Scientist: What is the target, and which part of it does the binder sit on?

Colleague: It is a flavin reductase like domain-containing protein from Candidatus Micrarchaeota, and the sequence may be just one domain of it. The site combines a helical stretch with Ser73, Met76, Ser77 and Ser80, a strand with Ala28, Leu29 and Trp31, and loops carrying Arg50, Arg81 and Arg153. So it offers greasy patches, exposed strand backbone and several positive charges. Everything we discuss, structures and outcomes alike, is computed; no assay has measured any of it.

Scientist: These are the two chains, each numbered sequentially from its first residue. The binder is a nanobody.
Target: MEYDYKLLYPRQVVLVTSQSGEKRSIIALAWHCPLSFKPPLIGIAVGKTRFSHYLITEGREFVLSIPTENMESKVMSVGSRSGKDVDKFSAFGLTPLKADVVKPPLIKECLINLECRVAAELDAGDHTLFVGEVVATHASATKDKLLFDMGGRNFFGIARE
Starting binder: DVQLVESGGGLVQPGGSLRLSCAASGDISSKYYVGWYRQAPGKQRELVATIFHNGELLYADSVKGRFTISRDNAKNTVYLQMNSLRPEDTAVYYCNAIYMPTLEYKEEYWGQGTLVTVSS

Co-folded model of the target and the binder:
């Protein structure tokens, strides 16, 4: 039996914002994990050819944001814009908010925003694993289903309790 | 890799119509976003319309109700029907295809563009 990446699915979908200077970007990804309680660390895997990879490498910060099921169309639209287009959050129906600690913006519509500073990175083939220390946490009291990917961007919702 | 060739541009009077075509060298019916961008002289390239692999459509506010994007999968072709054209629609129109089989992989392809001029 050959390895198929979908053997590790379903996975929770997150959005990641990044910024270096005046340039910022937002991507959706499912390749993330909790890593440590103390210090509080999380990991994200970002493809080396993505503009966000450059921004995280240079800016050393990111925000991990947790969308709800009803944001599926917005998440899908994040991938629909060309890198030659000026990346603007309003084009995705997403509202950037100024973060407390880091430069990349929070996403107003998301249930949770985690402000992260890059603590380490690991070369992982065609991706880089960025290890981020969580330096601020924002959570909404709203109860909504979380967005999950079955693989190949086949999304569904799971209740959070 | 996929190659994209636009056609159907030209000169048209305000209020007129044009239909743009984007012919692809291969199957663009799944795992792709396929759409139209435009660039007016001295301006940045901007989104006009996109059709998603799942059939979902996205239009720029400036063209809603006037432009329609559609796809003929048998011909590997995407169309932009442009009605009620205005002088501000004058631009080079580019076909774009974004191959994105997973959230973790994204690759873009562009055509060379077709000029649309709206002038009385």
């Amino acid at each position: 039996m050959e390895y198929d990446y979908k053997l590790l699915y379903p996975r929770q979908v997150v959005l990641v914002t990044s910024q270096s200077g005046e340039k910022r970007s937002i991507i959706a990804l499912a390749w993330h994990c909790p890593l440590s309680f103390k210090p509080p660390l999380i990991g994200i895997a970002v493809g080396k050819t993505r503009f966000s990879h450059y921004l995280i490498t240079e800016g050393r910060e990111f925000v991990l944001s947790i969308p709800t099921e009803n944001m599926e169309s917005k998440v899908m639209s994040v991938g629909s814009r060309s890198g030659k287009d000026v990346d603007k959050f309003s084009a995705f129906g997403l509202t950037p908010l100024k973060a407390d600690v880091v430069k990349p913006p929070l996403i107003k519509e998301c249930l949770i925003n985690l402000e992260c500073r890059v603590a380490a990175e690991l070369d992982a083939g065609d991706h880089t694993l960025f290890v981020g220390e969580v330096v601020a946490t924002h959570a909404s009291a709203t109860k909504d289903k979380l967005l999950f990917d079955m693989g190949g961007r086949n999304f569904f919702g799971i209740a959070r309790e | 890799d996929v190659q994209l060739v636009e056609s159907g541009g030209g000169l048209v009077q305000p209020g007129g119509s044009l239909r743009l075509s984007c012919a692809a060298s291969g199957d663009i019916s799944s795992k792709y976003y396929v759409g139209w961008y435009r660039q007016a002289p001295g301006k940045q390239r901007e989104l006009v319309a996109t059709i998603f692999h799942n059939g979902e459509l996205l239009y720029a506010d400036s063209v809603k109700g006037r432009f329609t994007i559609s796809r003929d999968n048998a011909k590997n072709t995407v169309y932009l029907q442009m009605n009620s054209l205005r002088p501000e629609d004058t631009a080079v129109y580019y076909c774009n295809a974004i191959y994105m089989p997973t959230l973790e992989y994204k690759e873009e392809y562009w055509g060379q563009g077709t000029l649309v001029t709206v002038s009385s």

Scientist: The first mutant is Y33D, in CDR1. What does Tyr33 do beforehand?

Colleague: It packs on the target's Met76, Gly79, Ser80 and Arg153, and hydrogen-bonds to Arg153 and to the backbone of Met76. The change is predicted to strengthen binding, so Y33D joins the parent sequence. Asp33 forms a salt bridge with the target's Arg153 and a hydrogen bond to Ser80. The likely reason is charge: an acid suits an arginine, even at the cost of the tyrosine's wider packing.

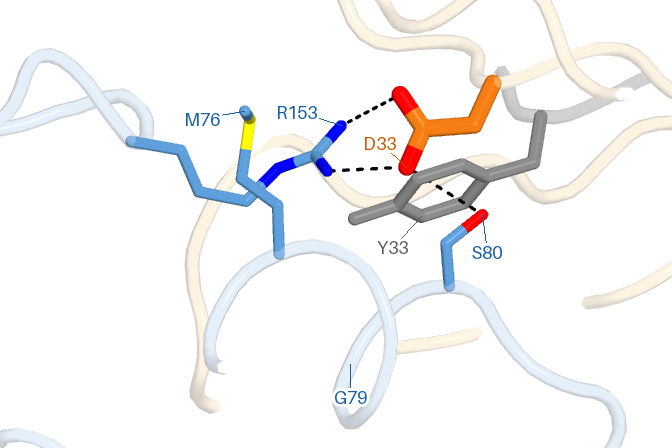
Close-up of Y33D, with the old side chain in gray, the new one in orange and the target's Met76, Gly79, Ser80 and Arg153 in blue. Each close-up shows one of several predicted models, with close polar atoms joined by dashes; some don't hold up in repeat predictions, and the text doesn't count them.

Scientist: Next, at the same position, D33S. What is at stake?

Colleague: The salt bridge to the target's Arg153 and the hydrogen bond to Ser80. The mutant underperforms the parent sequence in silico, so Asp33 stays. Ser33 makes only marginal contact with Ser80. Serine is neutral and cannot replace the salt bridge, which probably explains the drop.

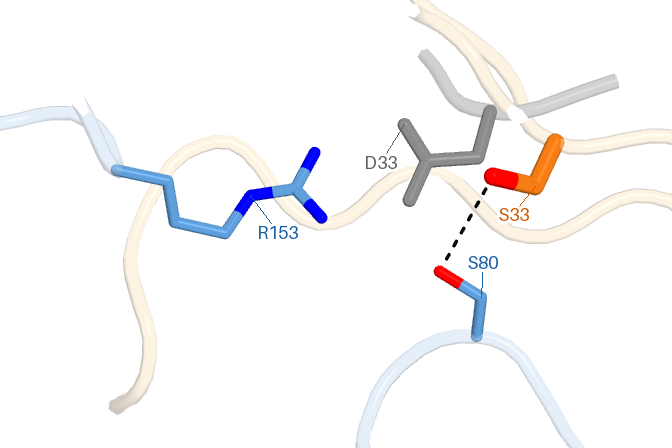
Close-up of D33S with the target's Ser80 and Arg153.

Scientist: Then four changes together: N54R and E56R in CDR2, L103V and E108V in CDR3.

Colleague: Asn54 and Glu56 both pack on the target's Met76, with Glu56 also near the like-charged Glu72. Leu103 sits among Val13, Ala28, Leu29, Arg153 and Phe155, and its backbone hydrogen-bonds to Arg50. Glu108 hydrogen-bonds to Ser82. Predicted affinity is far lower for this mutant. The model finds no reliable placement for it, so there are no new contacts to read. Valine is smaller than leucine and may fill the greasy pocket less well, but four changes at once leave the blame unassigned.

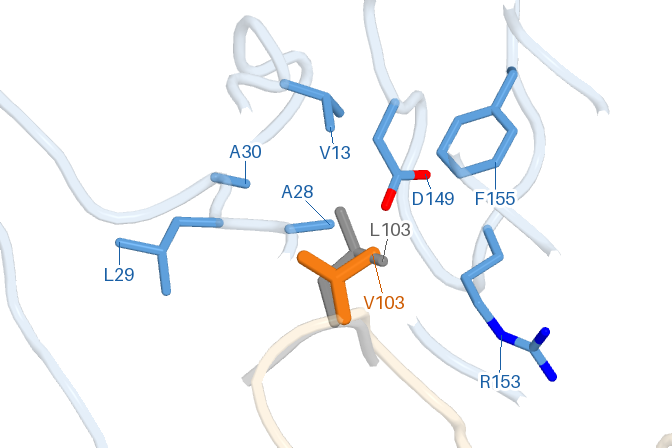
Close-up of L103V with the target's Val13, Ala28, Leu29, Ala30, Asp149, Arg153 and Phe155.

Scientist: What about N54D alone?

Colleague: Asn54 packs on the target's Met76. The modelled interaction gets much weaker with aspartate there. Asp54 holds no steady contact with the target, and the binder's Asp33 also loses its salt bridge to Arg153 and its contacts with Ser80. A negative charge is probably less welcome beside a greasy methionine than a neutral amide.

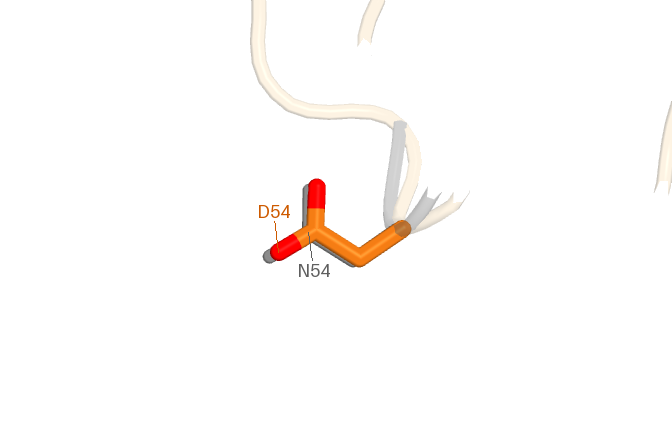
Close-up of N54D, with the old binder laid onto the new pose and no target residue close enough to be drawn.

Scientist: The next mutant, still built on the parent sequence with Asp33, carries K31G, D33N, E104S and E108D.

Colleague: Lys31 lies near the target's Lys6, a like charge. Asp33 has its salt bridge with Arg153, and Glu108 its hydrogen bond to Ser82. Glu104 packs on Leu29 and Trp31, and its side chain hydrogen-bonds to the backbone of Ala30 and Trp31. Together, the changes are predicted to diminish binding severely. Again no trustworthy pose emerges. Asn33 gives up a charge and Ser104 is shorter than glutamate, so either could contribute, but nothing here separates them.

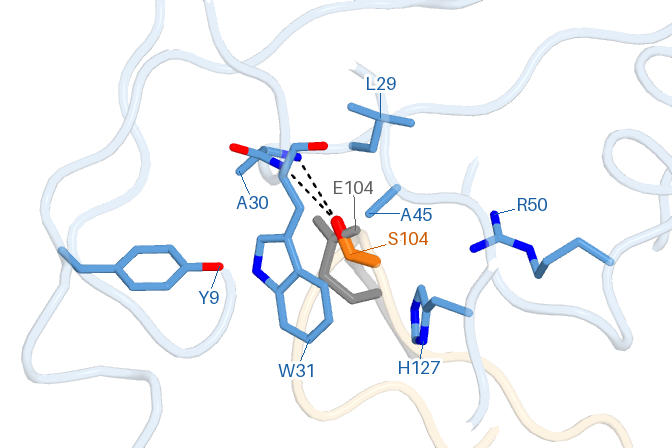
Close-up of E104S with the target's Tyr9, Leu29, Ala30, Trp31, Ala45, Arg50 and His127.

Scientist: M100E puts an acid in CDR3, near arginines. What does Met100 do first?

Colleague: It packs on the target's Gly79 and Arg153, and its backbone hydrogen-bonds to Arg153. The mutant falls far below the parent sequence in predicted affinity. Yet Glu100 does form salt bridges, with both Arg50 and Arg153. Meanwhile the binder's Asp33 loses its own salt bridge with Arg153 and its contacts with Ser80. The new charge pairs probably don't repay what is lost around them.

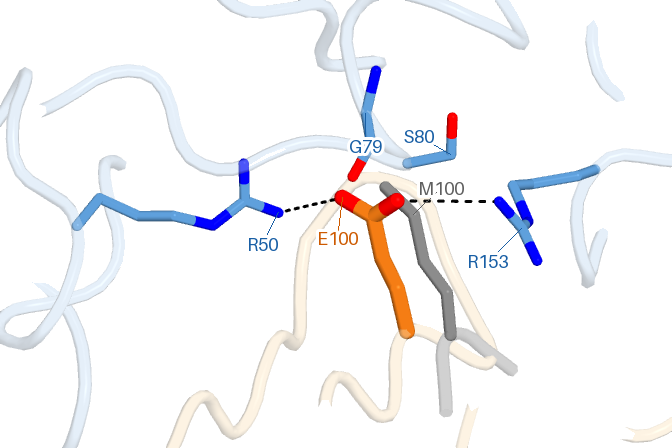
Close-up of M100E with the target's Arg50, Gly79, Ser80 and Arg153.

Scientist: And F52H, in CDR2?

Colleague: Phe52 packs on the target's Met76, Ser77 and Ser80. Histidine is predicted to weaken binding, though less drastically than the last few mutants. His52 keeps only Met76, and Asp33 loses its salt bridge with Arg153. Histidine is smaller and more polar than phenylalanine, so it likely covers this surface less well.

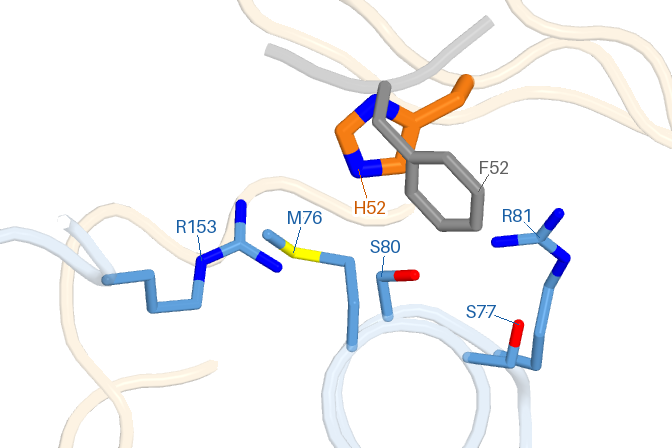
Close-up of F52H with the target's Met76, Ser77, Ser80, Arg81 and Arg153.

Scientist: Another group of four: D33M, N54R, L58F and P101L.

Colleague: Asp33 and Asn54 have the contacts already described. Leu58 is only marginally in touch with the target's Ser77, and Pro101 with Tyr5, Gly152 and Arg153. This mutant substantially underperforms in silico. There are gains: Arg54 makes a salt bridge with Glu72, and Phe58 packs on Ala91. Leu101 is as marginal as the proline was. Met33, however, retains only packing on Ser80. Losing the charge pair with Arg153 is a plausible cause, though not an isolated one.

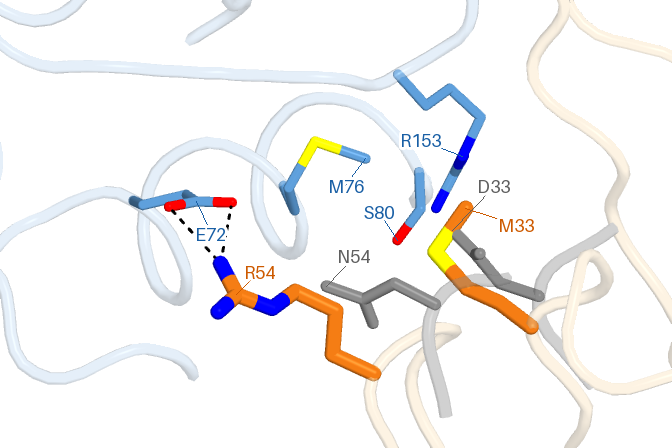
Close-up of D33M and N54R with the target's Glu72, Met76, Ser80 and Arg153.

Scientist: The following mutant has D33S, T50N, M100V and P101L, so two of its changes have been seen before.

Colleague: Yes, D33S alone and P101L in company. Thr50 barely meets the target's Ser80, while Met100 packs on Gly79 and Arg153. This combination outperforms the parent sequence in silico, and all four changes are carried forward. The whole pose shifts. Ser33 now hydrogen-bonds to Ser80, and its backbone to Arg81. Asn50 hydrogen-bonds to Arg81, Val100 packs on Met76 and Ser80, and Leu101 packs on Gly152 and pairs backbone to backbone with Arg153. The added polar contacts at Arg81 may help, but no single change can claim the credit. D33S weakens the earlier pose, so its value seems to depend on its surroundings.

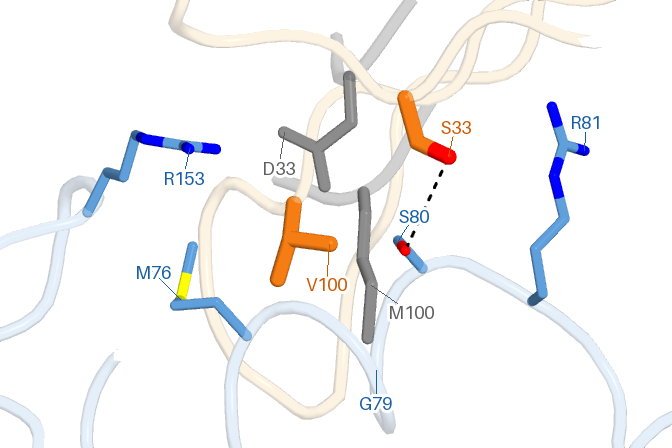
Close-up of M100V and D33S with the target's Met76, Gly79, Ser80, Arg81 and Arg153.

Scientist: On this new parent sequence, what does H53S in CDR2 do?

Colleague: His53 hydrogen-bonds to the target's Ser73 and packs on Ser73, Met76 and Ser77. Predicted affinity is much lower with serine. Ser53 only grazes Arg153, Ser33 loses its hydrogen bond to Ser80, and Leu101 loses its contacts with Gly152 and Arg153. Serine is probably too small to cover what the histidine covers.

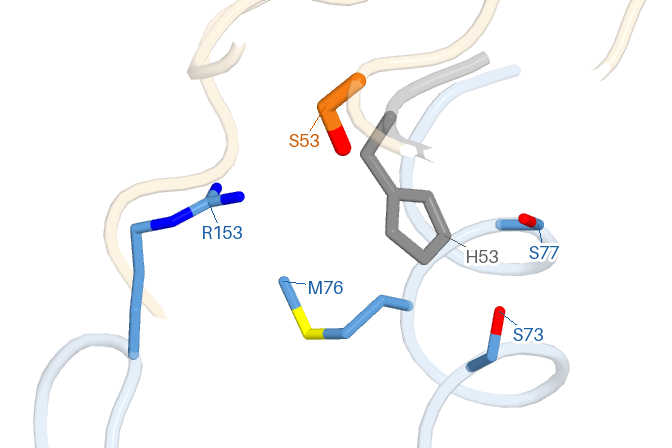
Close-up of H53S with the target's Ser73, Met76, Ser77 and Arg153.

Scientist: E104I swaps the CDR3 glutamate for a greasy side chain. What does Glu104 hold now?

Colleague: It hydrogen-bonds to the target's Tyr9 and to the backbone of Ala30 and Trp31, and packs on Leu29, Ala30 and Trp31. It also sits near Asp149, a like charge. Even so, the change is predicted to diminish binding by a wide margin. Ile104 packs on Tyr5 and Trp31, but its side chain cannot hydrogen-bond. Losing those bonds likely costs more than removing the nearby like charge saves.

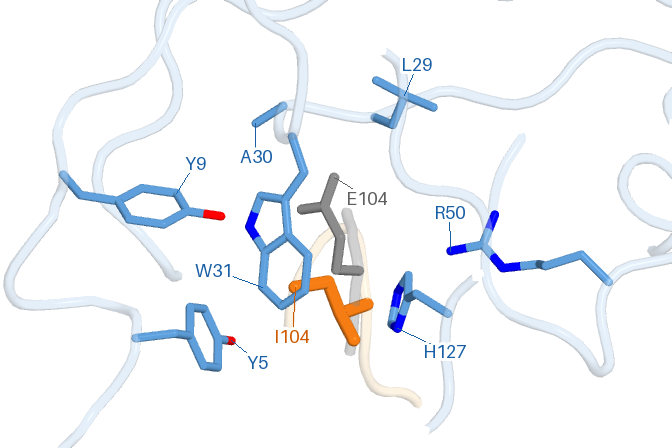
Close-up of E104I with the target's Tyr5, Tyr9, Leu29, Ala30, Trp31, Arg50 and His127.

Scientist: T102P is next door.

Colleague: Thr102 hydrogen-bonds to the target's Tyr5 and packs on Tyr5, Lys6 and Gly151. With proline, the modelled interaction gets weaker, a plain loss but not a collapse. Pro102 packs on Phe155 instead, and the backbone bonds from Lys31 and Leu101 to Arg153 disappear. Proline has no hydroxyl to offer Tyr5, which is a likely part of the cost.

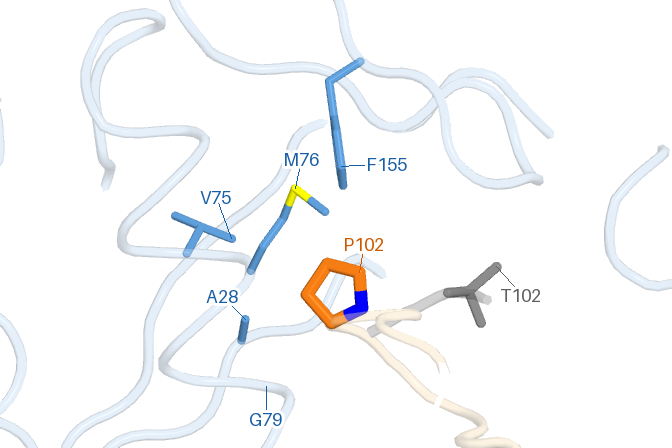
Close-up of T102P, with the old binder laid onto the new pose and the target's Ala28, Val75, Met76, Gly79 and Phe155.

Scientist: Now K31R, S33T, F52L and L101F, all at once.

Colleague: Lys31 packs on the target's Arg153 and hydrogen-bonds to it through its backbone. Ser33 bonds to Ser80 and Arg81, Phe52 packs on Ser77, Arg81 and Phe92, and Leu101 holds Gly152 and Arg153. The mutant is predicted to bind far more weakly than the parent sequence. These are mostly conservative swaps, yet no dependable pose comes out. Without contacts to compare, the cause stays open.

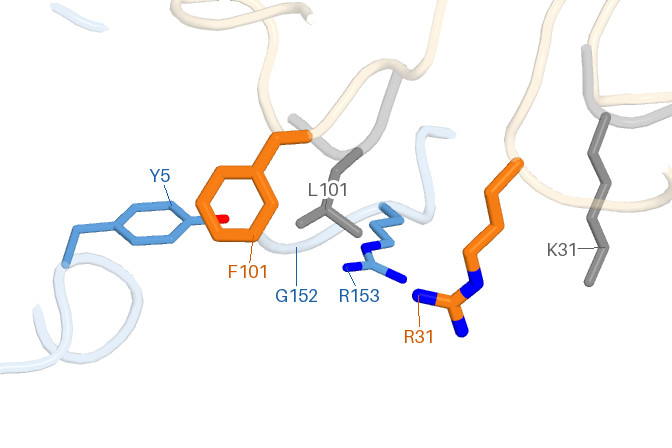
Close-up of L101F and K31R with the target's Tyr5, Gly152 and Arg153.

Scientist: And N54Q, T102K, L103N and E104F?

Colleague: Asn54 now hydrogen-bonds to the target's Ser73. Thr102 and Glu104 have the contacts just described, and Leu103 is surrounded by Val13, Ala28, Leu29, Val75 and Phe155. In silico, this mutant trails the parent sequence badly, and its placement is unreliable. Polar Asn103 probably suits a greasy pocket poorly, and Phe104 cannot make the glutamate's side-chain hydrogen bonds, but the shares can't be divided.

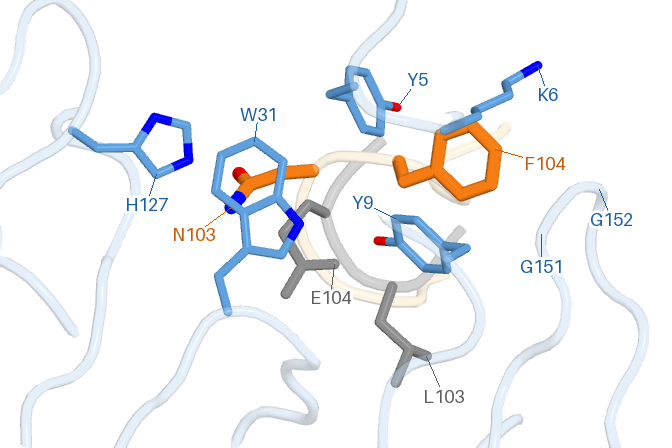
Close-up of E104F and L103N with the target's Tyr5, Lys6, Tyr9, Trp31, His127, Gly151 and Gly152.

Scientist: What about S33R, N54D, N96D and L103M?

Colleague: Asn96 is the new position here: its side chain and its backbone both hydrogen-bond to the target's Arg81. Predicted affinity drops steeply, and the pose shifts. Arg33 hardly meets Ser80, and Asp96 has no steady partner. Asp54 does gain a salt bridge with Arg81. Met103 packs on Ile27 and Arg50, away from Val13, Leu29 and Phe155. Leaving that greasy pocket may matter most, but this is only an inference from a group.

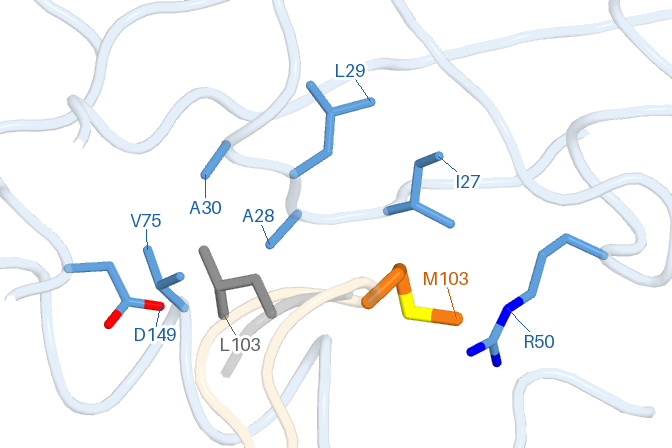
Close-up of L103M with the target's Ile27, Ala28, Leu29, Ala30, Arg50, Val75 and Asp149.

Scientist: Then G35N, F52W, Y99K and T102S.

Colleague: Gly35 is only just in reach of the target's Arg81, Phe52 packs on Ser77, Arg81 and Phe92, Tyr99 packs on Arg153, and Thr102 bonds to Tyr5. The combination is predicted to weaken binding greatly, with no pose worth interpreting. Lys99 would bring a positive charge towards Arg153, one possible problem among four changes.

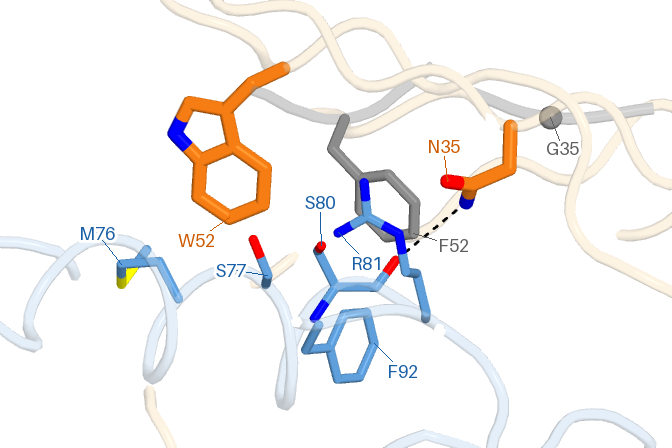
Close-up of F52W and G35N with the target's Met76, Ser77, Ser80, Arg81 and Phe92.

Scientist: How about N50D, N54Q, N96L and L101S?

Colleague: Asn50 and Asn96 both hydrogen-bond to the target's Arg81, Asn54 to Ser73, and Leu101 packs on Gly152. The mutant lands far below the parent sequence in predicted affinity, once more without a credible pose. Leu96 has no polar side chain for Arg81 and Ser101 is less greasy than leucine, so both are suspects, neither proven.

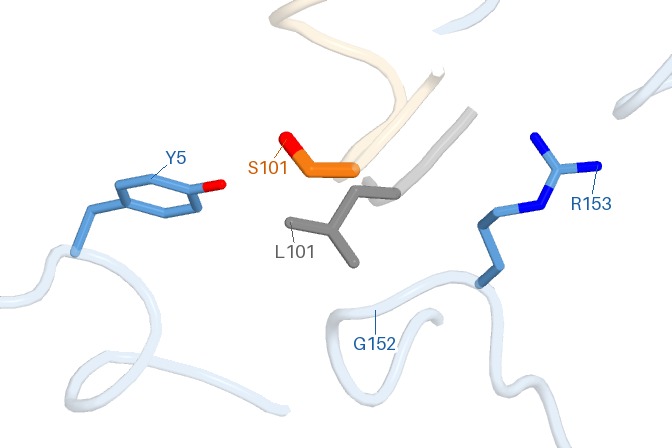
Close-up of L101S with the target's Tyr5, Gly152 and Arg153.

Scientist: And S33A, Y99F, V100D and L101Y?

Colleague: Ser33 bonds to the target's Ser80 and Arg81, Tyr99 packs on Arg153, Val100 on Met76 and Ser80, and Leu101 on Gly152. Binding is predicted to suffer heavily. Asp100 gains a salt bridge with Arg50, and Tyr101 packs on Gly152 and Arg153. But Ala33 and Phe99 keep only faint contacts, and Thr102 loses its hydrogen bond to Tyr5. As with M100E, a new salt bridge doesn't seem to make up for the losses.

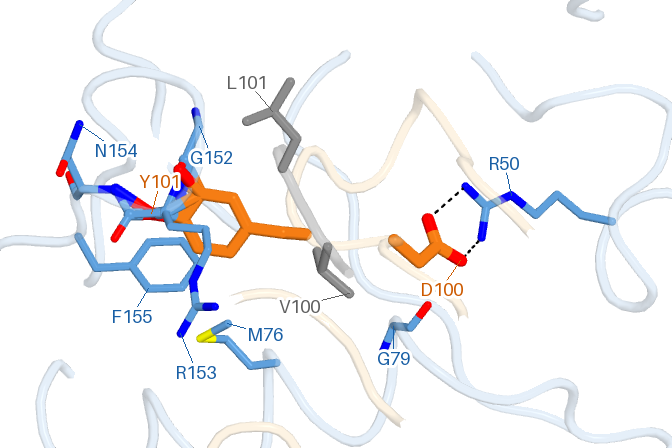
Close-up of L101Y and V100D with the target's Arg50, Met76, Gly79, Gly152, Arg153, Asn154 and Phe155.

Scientist: So which design is the overall best?

Colleague: The parent sequence as it now stands. Relative to the start it carries Y33S, reached by way of aspartate, plus T50N, M100V and P101L. Its predicted affinity is far higher than the starting binder's, and its modelled interface is confident.
Final binder: DVQLVESGGGLVQPGGSLRLSCAASGDISSKYSVGWYRQAPGKQRELVANIFHNGELLYADSVKGRFTISRDNAKNTVYLQMNSLRPEDTAVYYCNAIYVLTLEYKEEYWGQGTLVTVSS

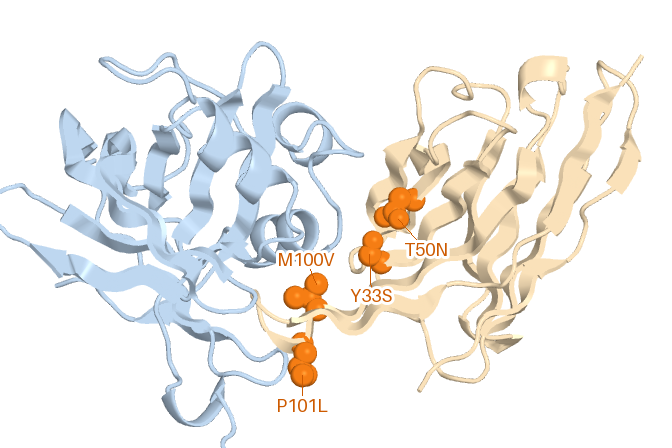
The whole final complex, with the target in pale blue, the binder in pale orange and the side chains that differ from the start as orange spheres.

Scientist: What does this target want from a binder?

Colleague: The predictions favor a CDR3 that pairs a greasy residue with an acid. Leu103 fills the pocket of Val13, Ala28, Leu29, Val75 and Phe155; valine, asparagine and methionine appear only in weaker mutants, always in company. Glu104 reaches the strand backbone at Ala30 and Trp31. Isoleucine alone costs a lot there, so that position needs a side chain that can hydrogen-bond. Thr102 suits Tyr5 better than proline does.

Scientist: And the helix and the arginines?

Colleague: On the helix, the predictions favor a large aromatic at 52, where histidine alone is worse, and histidine at 53, where serine alone is much worse. Asn54 looks best left alone: aspartate by itself hurts in the earlier pose, and the other swaps fail in groups. Asn50 and Asn96 offer neutral polar groups to Arg81, though their replacements are tested only in groups.

Position 33 depends on context: aspartate beats tyrosine in the first pose, while serine works in the final one alongside its three partners. At 100, a modest greasy residue is favored over an acid, and at 101 leucine fits the final pose. The main thing to avoid is adding an acid just because an arginine is near. It helps at 33 in the starting design, but at 100 the salt bridges form and predicted binding still falls.